Side-chain swaps in a nanobody against EthD

The surface this nanobody covers is mostly helical, edged by a strand and loops, and mixes charged side chains with hydrophobic ones. It belongs to EthD, an ethyl tert-butyl ether degradation protein from Halomonas. Every structure and outcome here comes from computed models and comparisons between them, not from measurement.

Target sequence: MIEVLVLYANRDGMRFDDDYFLKKHVELAKRLLRPYGLNYMRITRGSDRMSPYHAVAHLGIDSLDSFKAAIDTIGSTLFEDIPRFTDVEPLIQVSQVVWEQRLS

Starting nanobody, the first lead: DVQLVESGGGLVQAGGSLRLSCAASGFTISKYGMYWGRQAPGKGREWVSGIESKDGDTAYASSVKGRFTISRDNAKNTLYLQMNNLKPEDTALYYCARSDHVYLRHTLYWGQGTQVTVSS

Computed backbone of the complex, before any changes:
């Protein structure tokens, strides 16, 4: 399993439309990524303006190969939607999940 | 070199019309997501309208829907914004932009802009 982080840095004077992001972009990403092995999504918002990132999307995906196939097929649709909610260029980190535990 | 050059801005009375042009060079506009943005004095950049690379579908900000029309002429490699029923609130520097990505790096590339001033 891999985890993809999409990181939107805080920047003075940035535009970030949180309502569009949560109601439209996240739903678009979920719909387009489900066929490519999306297991979970989590969206976090920085707790204040001093946070390094305004928002972070956390995507759990079956494999690197599944993710590469997604980017090749529907990546343009996802990336072209970004200007509708922000003028921040996201950083994207693709990582292997090496430990996980859900504590109850 | 990738270049975007906007033109067609100017001074117009409220209720009037303008057509903006964005001449692209160094790339084929039909292969990329293209959009118009604007920046009013003292404000951040605002997304106005876009056209998708894949299907050519268009979208508009709610503030301009029904008044503005985005289009492109692939033979001239040019993006257009037809602006009708202009309002003083539409006063801004208008710029066109290309949405680009290489694997995972998303980059926005935009031109210098053309000024639109709407007098009341």
């Amino acid at each position: 399993m891999i985890e993809v982080l999409v990181l939107y840095a805080n920047r003075d004077g940035m535009r970030f439309d949180d309502d569009y992001f949560l109601k439209k972009h996240v739903e678009l990403a979920k719909r387009l990524l489900r066929p490519y092995g999306l297991n979970y999504m989590r969206i976090t918002r920085g707790s204040d303006r001093m946070s390094p990132y305004h928002a972070v999307a956390h995507l759990g995906i079956d494999s690197l190969d599944s993710f590469k196939a997604a980017i090749d097929t529907i990546g343009s649709t996802l990336f072209e939607d970004i200007p509708r909610f922000t003028d921040v260029e996201p950083l994207i980190q693709v990582s292997q999940v090496v430990w996980e535990q859900r504590l109850s | 070199d990738v270049q975007l050059v906007e033109s067609g801005g100017g001074l117009v009375q409220a209720g009037g019309s303008l057509r903006l042009s964005c001449a692209a060079s160094g790339f084929t506009i039909s292969k990329y997501g293209m959009y118009w943005g604007r920046q009013a004095p003292g404000k951040g950049r605002e997304w106005v309208s876009g056209i998708e690379s894949k299907d050519g579908d268009t979208a508009y900000a709610s503030s301009v829907k029904g008044r503005f029309t985005i289009s492109r002429d692939n033979a001239k490699n040019t993006l257009y914004l037809q602006m009708n029923n202009l309002k003083p609130e539409d006063t801004a520097l208008y710029y066109c932009a290309r949405s680009d990505h290489v694997y995972l790096r998303h980059t926005l590339y935009w031109g210098q802009g053309t000024q639109v001033t709407v007098s009341s």

Numbering runs sequentially along each chain rather than following an antibody scheme. All swaps are in the nanobody, whose binding loops are CDR1, CDR2 and CDR3.

1. In CDR3, Ser99 rests against EthD's Glu80, while His106 touches the target's Phe79, Ile82 and Pro83. How is predicted binding affected by lysine in place of Ser99 and tyrosine in place of His106? Very negatively. No reliable complex emerges, so contacts cannot tell us which swap is responsible.

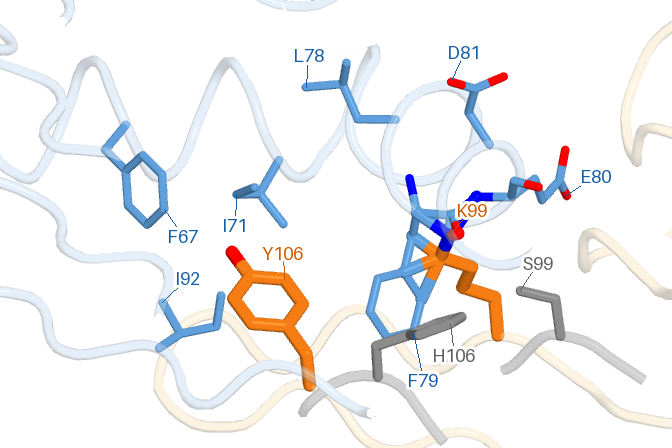
Tyrosine in place of His106 and lysine in place of Ser99, with old side chains gray, new ones orange and target residues, including Phe79 and Glu80, blue. Dashes in these pictures mark polar contacts in a single prediction; the text follows the consensus of the predictions, so the two can differ.

2. Glu52 in CDR2 grazes EthD's Glu80, and Val102 in CDR3 makes no lasting contact. With lysine in place of Glu52 and threonine in place of Val102, is the mutant stronger or weaker than the current lead? Much stronger, the prediction says, and both swaps carry forward. Lys52 forms a salt bridge with the target's Asp81, and the binder's Asp57 gains one with EthD's Arg84. Reversing a negative charge beside two acids plausibly helps, even with that arginine nearby, though neither swap is tested alone.

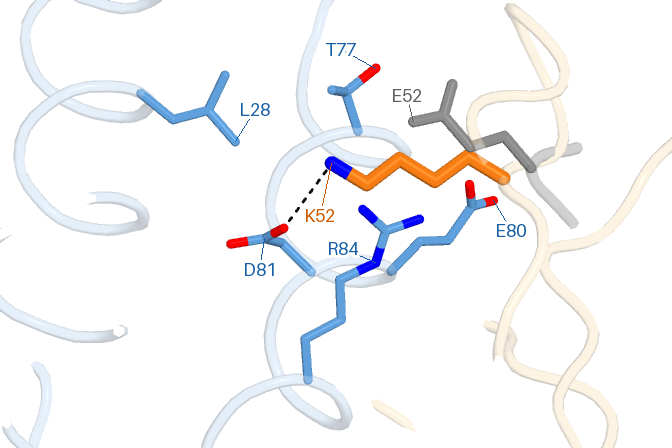
Lysine in place of Glu52, with the target's Glu80, Asp81 and Arg84.

3. Gly50 in CDR2 skims EthD's Arg84, while Leu104 in CDR3 nestles against the target's Phe67, Ile71 and Ile92. What are alanine in place of Gly50 and tyrosine in place of Leu104 likely to do to binding? Likely diminish it. Ala50 reaches EthD's Pro83, but Tyr104 trades leucine's partners for the target's Val94, suggesting that the larger ring fits this hydrophobic patch poorly.

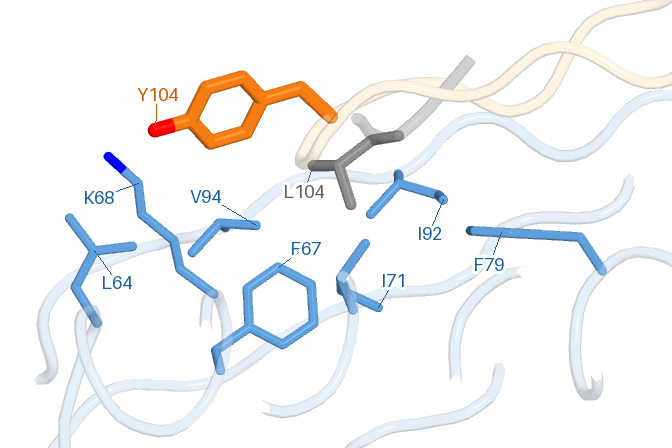
Tyrosine in place of Leu104, with the target's Phe67, Ile71, Ile92 and Val94.

4. Ala59 in CDR2 leans on EthD's Arg84, and His106 on the target's Phe79 and Pro83. Would glutamine in place of Ala59 and leucine in place of His106 make the binder better? Probably not; it looks worse. Gln59 keeps alanine's partner, while Leu106 exchanges EthD's Pro83 for Ile82 and Pro90. The binder's Lys52 also loses packing against the target's Glu80 and Asp81, which may contribute.

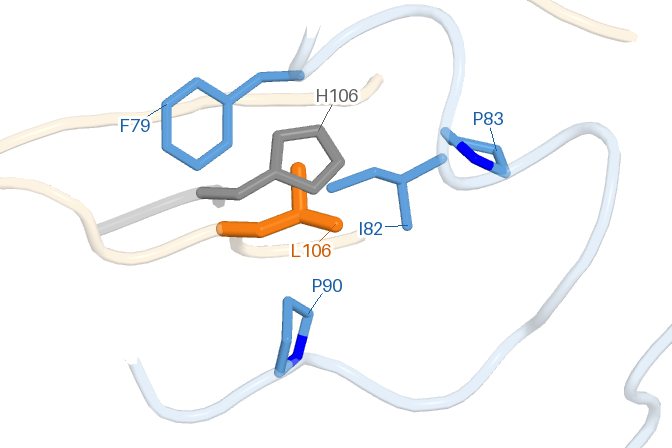
Leucine in place of His106, with the target's Phe79, Ile82, Pro83 and Pro90.

5. Ser99 now only brushes EthD's Glu80, while Tyr103, also in CDR3, lies against the target's Lys68 and Ile71. Which better describes the mutant with glycine in place of Ser99 and tryptophan in place of Tyr103: a stronger binder or a weaker one? A far weaker one, as modelled, with no trustworthy placement on EthD. Glycine might loosen the loop, or tryptophan might crowd it.

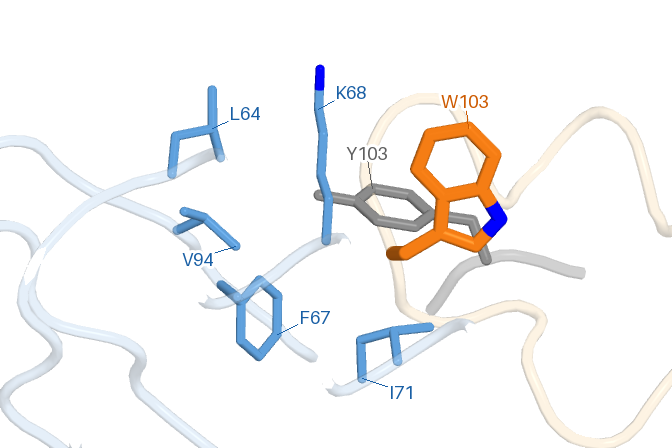
Tryptophan in place of Tyr103, with the target's Phe67, Lys68 and Ile71.

6. Lys52 pairs with EthD's Asp81 but sits near its like-charged Arg84, and His101 in CDR3 covers the target's Gly75, Ser76 and Phe79. With histidine in place of Lys52 and tryptophan in place of His101, how well does the nanobody bind? Probably better than before, and this mutant becomes the current lead. His52 hydrogen-bonds to both Asp81 and Arg84, Trp101 rests on Ser76, and the binder's Arg105 gains a salt bridge to EthD's Glu89. The new polar contacts may help, but the credit cannot be divided between the swaps.

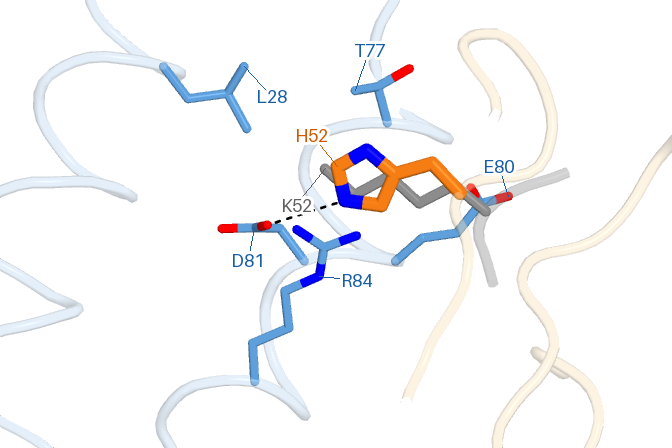
Histidine in place of Lys52, with the target's Glu80, Asp81 and Arg84.

7. Gly33 in CDR1 hydrogen-bonds through its backbone to EthD's Glu80, and Lys54 in CDR2 bonds to the target's backbone at Thr73. How is binding affected by asparagine in place of Gly33 and phenylalanine in place of Lys54? It is predicted to suffer badly, and no convincing bound arrangement appears. Asparagine may obstruct the close approach to Glu80, and phenylalanine cannot supply lysine's hydrogen bond.

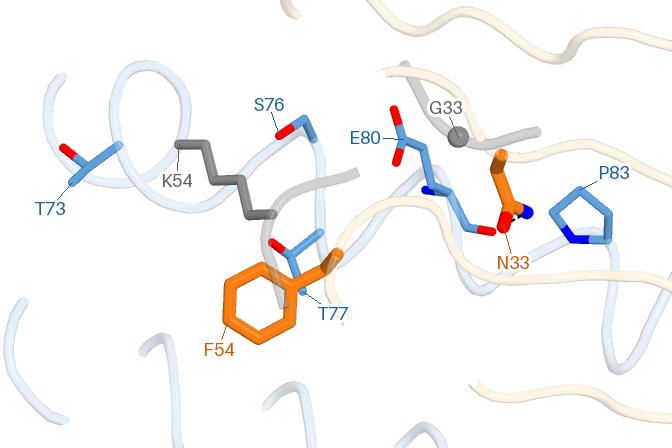
Phenylalanine in place of Lys54 and asparagine in place of Gly33, with the target's Thr73 and Glu80.

8. Asp57 in CDR2 holds EthD's Arg84 by a salt bridge and a backbone hydrogen bond, while Leu104 touches the target's Phe67 and Ile92. Is a mutant with glutamate in place of Asp57 and valine in place of Leu104 stronger or weaker than the current lead? Far weaker, by prediction. Glu57 loses steady contact, and Val104 scarcely reaches EthD's Ile92 and Val94. Both swaps preserve chemical character, so side-chain length probably matters.

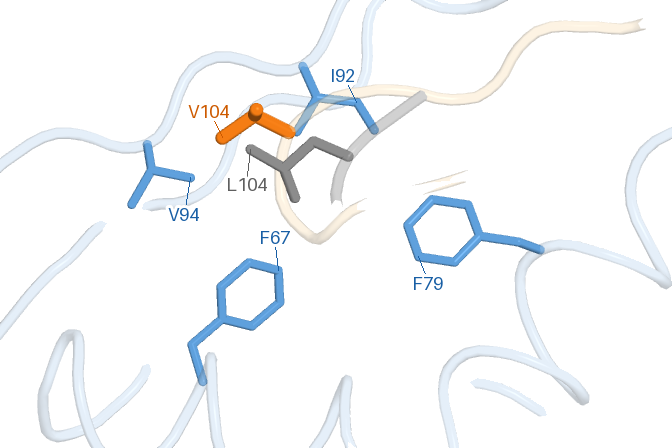
Valine in place of Leu104, with the target's Phe67, Ile92 and Val94.

9. Thr58 in CDR2 and Ser99 make only glancing contact with EthD's Arg84 and Glu80, respectively. What are tyrosine in place of Thr58 and arginine in place of Ser99 likely to do to binding? Likely diminish it sharply. As with lysine and glycine at 99, the complex is left uncertain. Serine may support the loop's shape, although each replacement comes with a second swap.

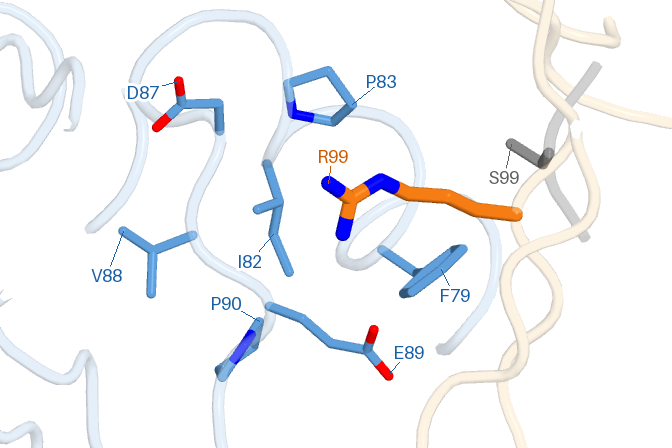
Arginine in place of Ser99, with the target's Phe79, Ile82, Pro83 and Glu89.

10. Ser53 in CDR2 hydrogen-bonds to EthD's Glu80 through both backbone and side chain, and Arg105 in CDR3 pairs with the target's Glu89. Would tyrosine in place of Ser53 and asparagine in place of Arg105 improve the binder? Probably not; it looks much worse. There is no dependable structure to inspect, but losing both a compact hydroxyl and a salt bridge is a plausible cause.

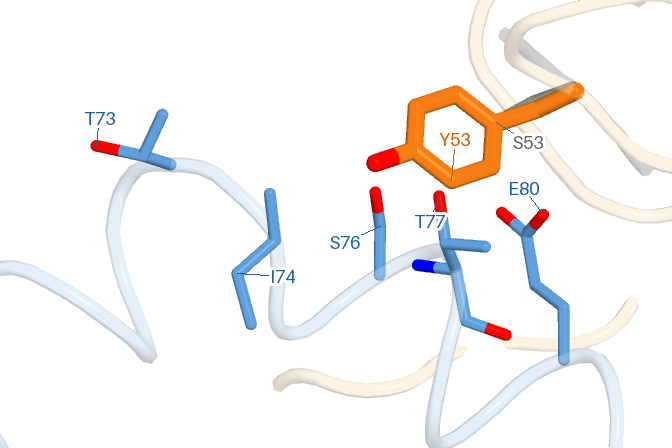
Tyrosine in place of Ser53, laid onto the earlier design's pose, with the target's Ser76, Thr77 and Glu80.

11. Leu104 contacts EthD's Phe67 and Ile92, and His106 the target's Phe79 and Pro83. With methionine in place of Leu104 and leucine in place of His106, how well does the nanobody bind? Probably less well than before. Both keep those partners, with Met104 adding EthD's Ile71 and Phe79 and Leu106 adding its Glu80. The contacts do not explain the decline.

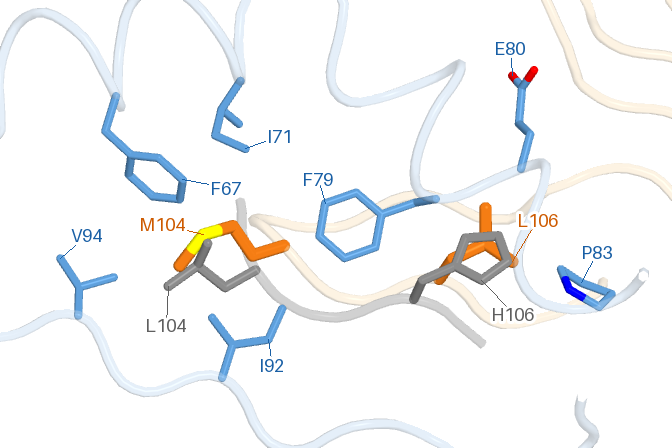
Methionine in place of Leu104 and leucine in place of His106, with the target's Phe67, Phe79, Pro83 and Ile92.

12. Gly50 and Ile51 in CDR2 lie just within reach of EthD's Arg84. How is computed binding affected by glutamate in place of Gly50 and serine in place of Ile51? Very negatively. Glu50 only grazes the target's Glu80, Asp81 and Arg84, Ser51 has no stable contact, and the binder's His52 lets go of Asp81. An unpaired acid near the target's acids may unsettle the loop.

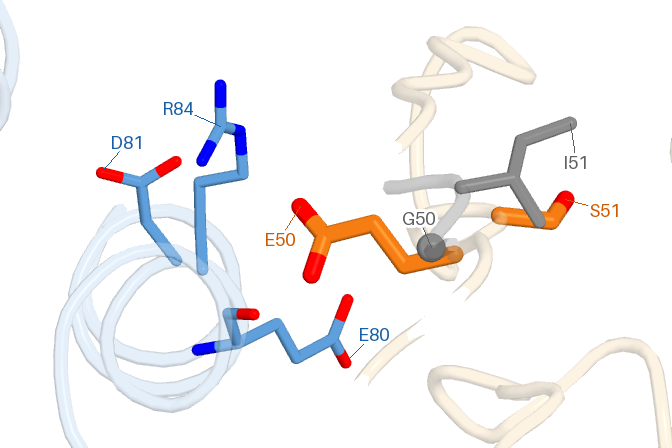
Glutamate in place of Gly50 and serine in place of Ile51, with the target's Glu80, Asp81 and Arg84.

13. Gly50 still skims EthD's Arg84, and His106 sits on the target's Phe79 and Pro83. Is the mutant with aspartate in place of Gly50 and glutamate in place of His106 stronger or weaker than the current lead? Weaker, as predicted by the model. Asp50 gains a salt bridge to Arg84, but Glu106 moves beside EthD's Glu89. Despite a backbone hydrogen bond there, repulsion and lost hydrophobic packing probably outweigh the gain.

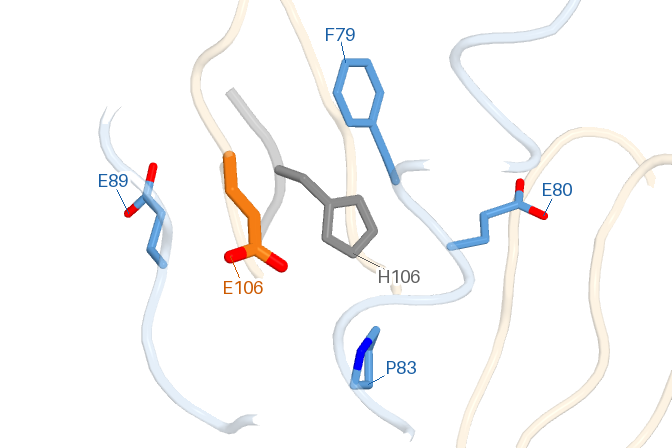
Glutamate in place of His106, with the target's Phe79, Pro83 and Glu89.

14. Ser53 grips EthD's Glu80, and Asp57 the target's Arg84. What are lysine in place of Ser53 and threonine in place of Asp57 likely to do to binding? Likely reduce it greatly, and the nanobody finds no well-defined position. Lysine may be too long for serine's spot despite its complementary charge, and threonine cannot form aspartate's salt bridge.

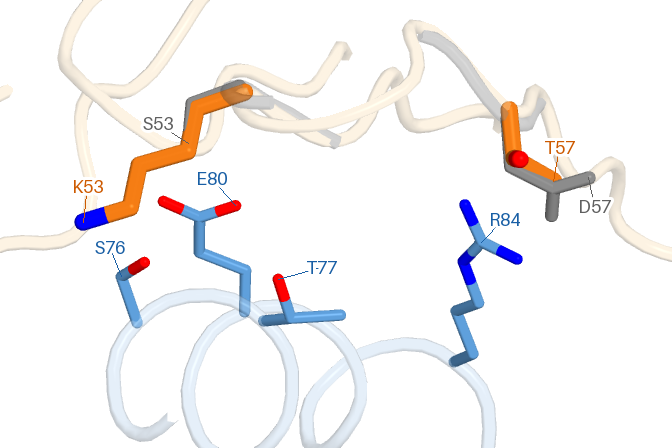
Lysine in place of Ser53 and threonine in place of Asp57, laid onto the earlier design's pose, with the target's Glu80 and Arg84.

15. His52 hydrogen-bonds to EthD's Asp81 and Arg84, while His106 meets the target's Phe79 and Pro83. Would lysine in place of His52 and phenylalanine in place of His106 make the binder better? Probably, yes, and both swaps join the current lead. Lys52 regains its salt bridge to Asp81 and bonds to EthD's backbone at Thr77. Phe106 keeps histidine's partners and adds the target's Ile82 and Pro90, although the binder's Leu104 loses its packing. A nonpolar ring seems to suit this hydrophobic patch, but its effect is not isolated.

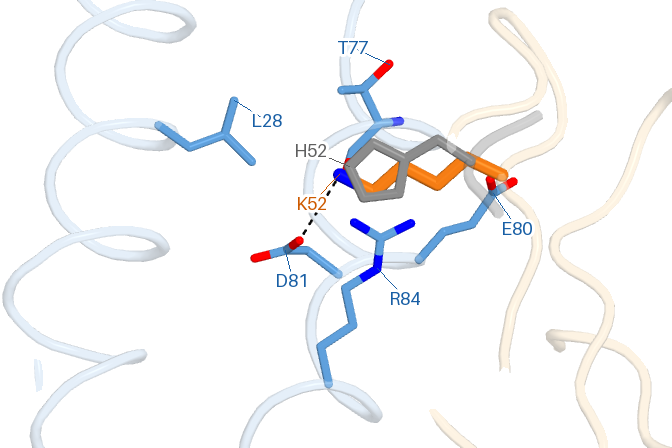
Lysine in place of His52, with the target's Thr77, Glu80, Asp81 and Arg84.

16. Trp101 now spans EthD's Ile71, Gly75, Ser76 and Phe79, and Tyr103 the target's Phe67, Lys68, Ile71 and Val94. Which better describes the mutant with tyrosine in place of Trp101 and tryptophan in place of Tyr103: stronger or weaker? Weaker, in the prediction. Tyr101 gives up Ile71 and Gly75, and Trp103 gives up Val94. Each ring seems better matched to its previous position.

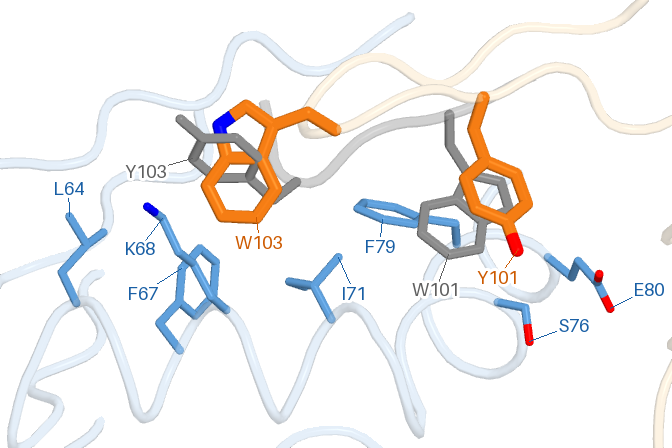
Tryptophan in place of Tyr103 and tyrosine in place of Trp101, with the target's Phe67, Ile71, Ser76 and Phe79.

17. Tyr35 in CDR1 touches EthD's Pro83 and hydrogen-bonds to its Glu80 backbone, while Gly50 brushes the target's Arg84. With histidine in place of Tyr35 and asparagine in place of Gly50, how well does the nanobody bind? Probably about as well as before, so the current lead stays. His35 keeps Pro83 but loses the hydrogen bond. Asn50 takes that bond over and also bonds to Arg84, apparently compensating.

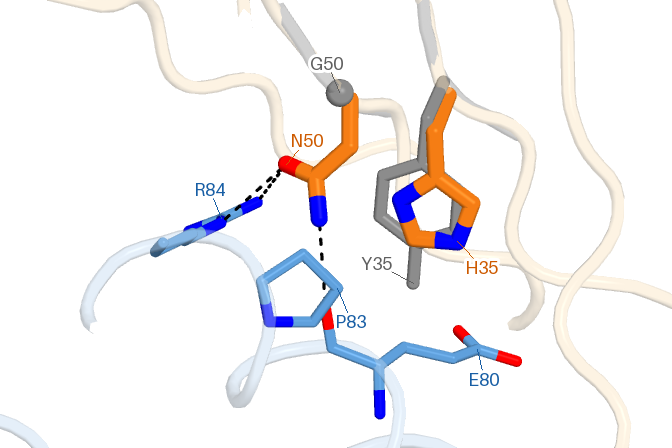
Histidine in place of Tyr35 and asparagine in place of Gly50, with the target's Glu80, Pro83 and Arg84.

18. Phe106 sits among EthD's Phe79, Ile82, Pro83 and Pro90, and its CDR3 neighbor Leu108 also touches Pro83. How is binding affected by methionine in place of Phe106 and valine in place of Leu108? It is expected to fall steeply. Met106 retains only Ile82 of those partners and shifts to the target's Glu89, while Val108 loses steady contact. Both leave Pro83, which probably loosens the loop's hold.

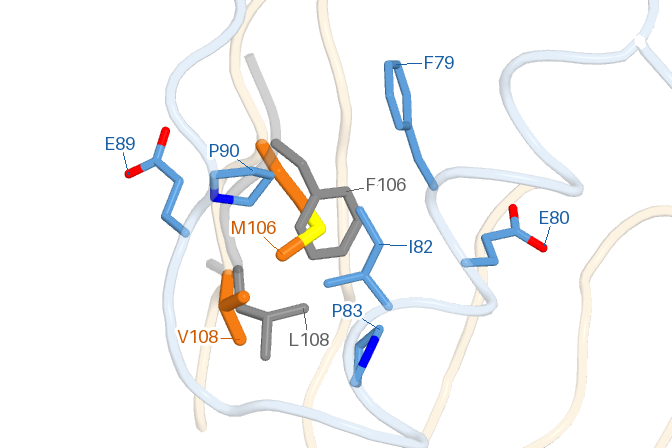
Methionine in place of Phe106 and valine in place of Leu108, with the target's Ile82, Pro83, Glu89 and Pro90.

The best design overall is mutant 15, carrying Lys52, Trp101, Thr102 and Phe106. Its interface is confidently modelled, and its predicted binding is far better than the starting nanobody's.

Final sequence: DVQLVESGGGLVQAGGSLRLSCAASGFTISKYGMYWGRQAPGKGREWVSGIKSKDGDTAYASSVKGRFTISRDNAKNTLYLQMNNLKPEDTALYYCARSDWTYLRFTLYWGQGTQVTVSS

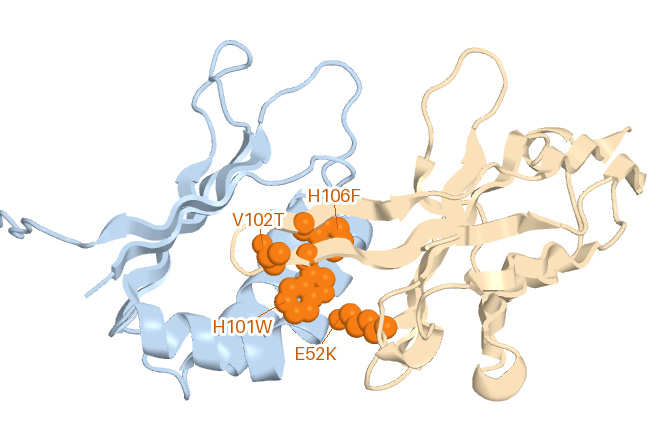
The final complex, with EthD pale blue, the nanobody pale orange and the side chains that differ from the start as orange spheres.

What does EthD want from a binder? Around the target's Glu80, Asp81 and Arg84, the predictions favor closely fitted polar partners: lysine or histidine at 52, small Gly33 and Ser53 to bond with Glu80, and Asp57 to pair with Arg84. The binder's Tyr35 and framework Trp47 cover EthD's neighboring Pro83. On the hydrophobic surface around the target's Phe67, Ile71 and Phe79, they favor particular CDR3 rings: Trp101, Tyr103 and Phe106.

Because the swaps come in pairs, advice on single positions remains inference. The predictions favor keeping the binder's Ser99, Leu104 and Leu108, even where contacts look sparse. They disfavor acids at 50, 52 and 106, bulky side chains at 53, and leucine or methionine as a substitute for the ring at 106.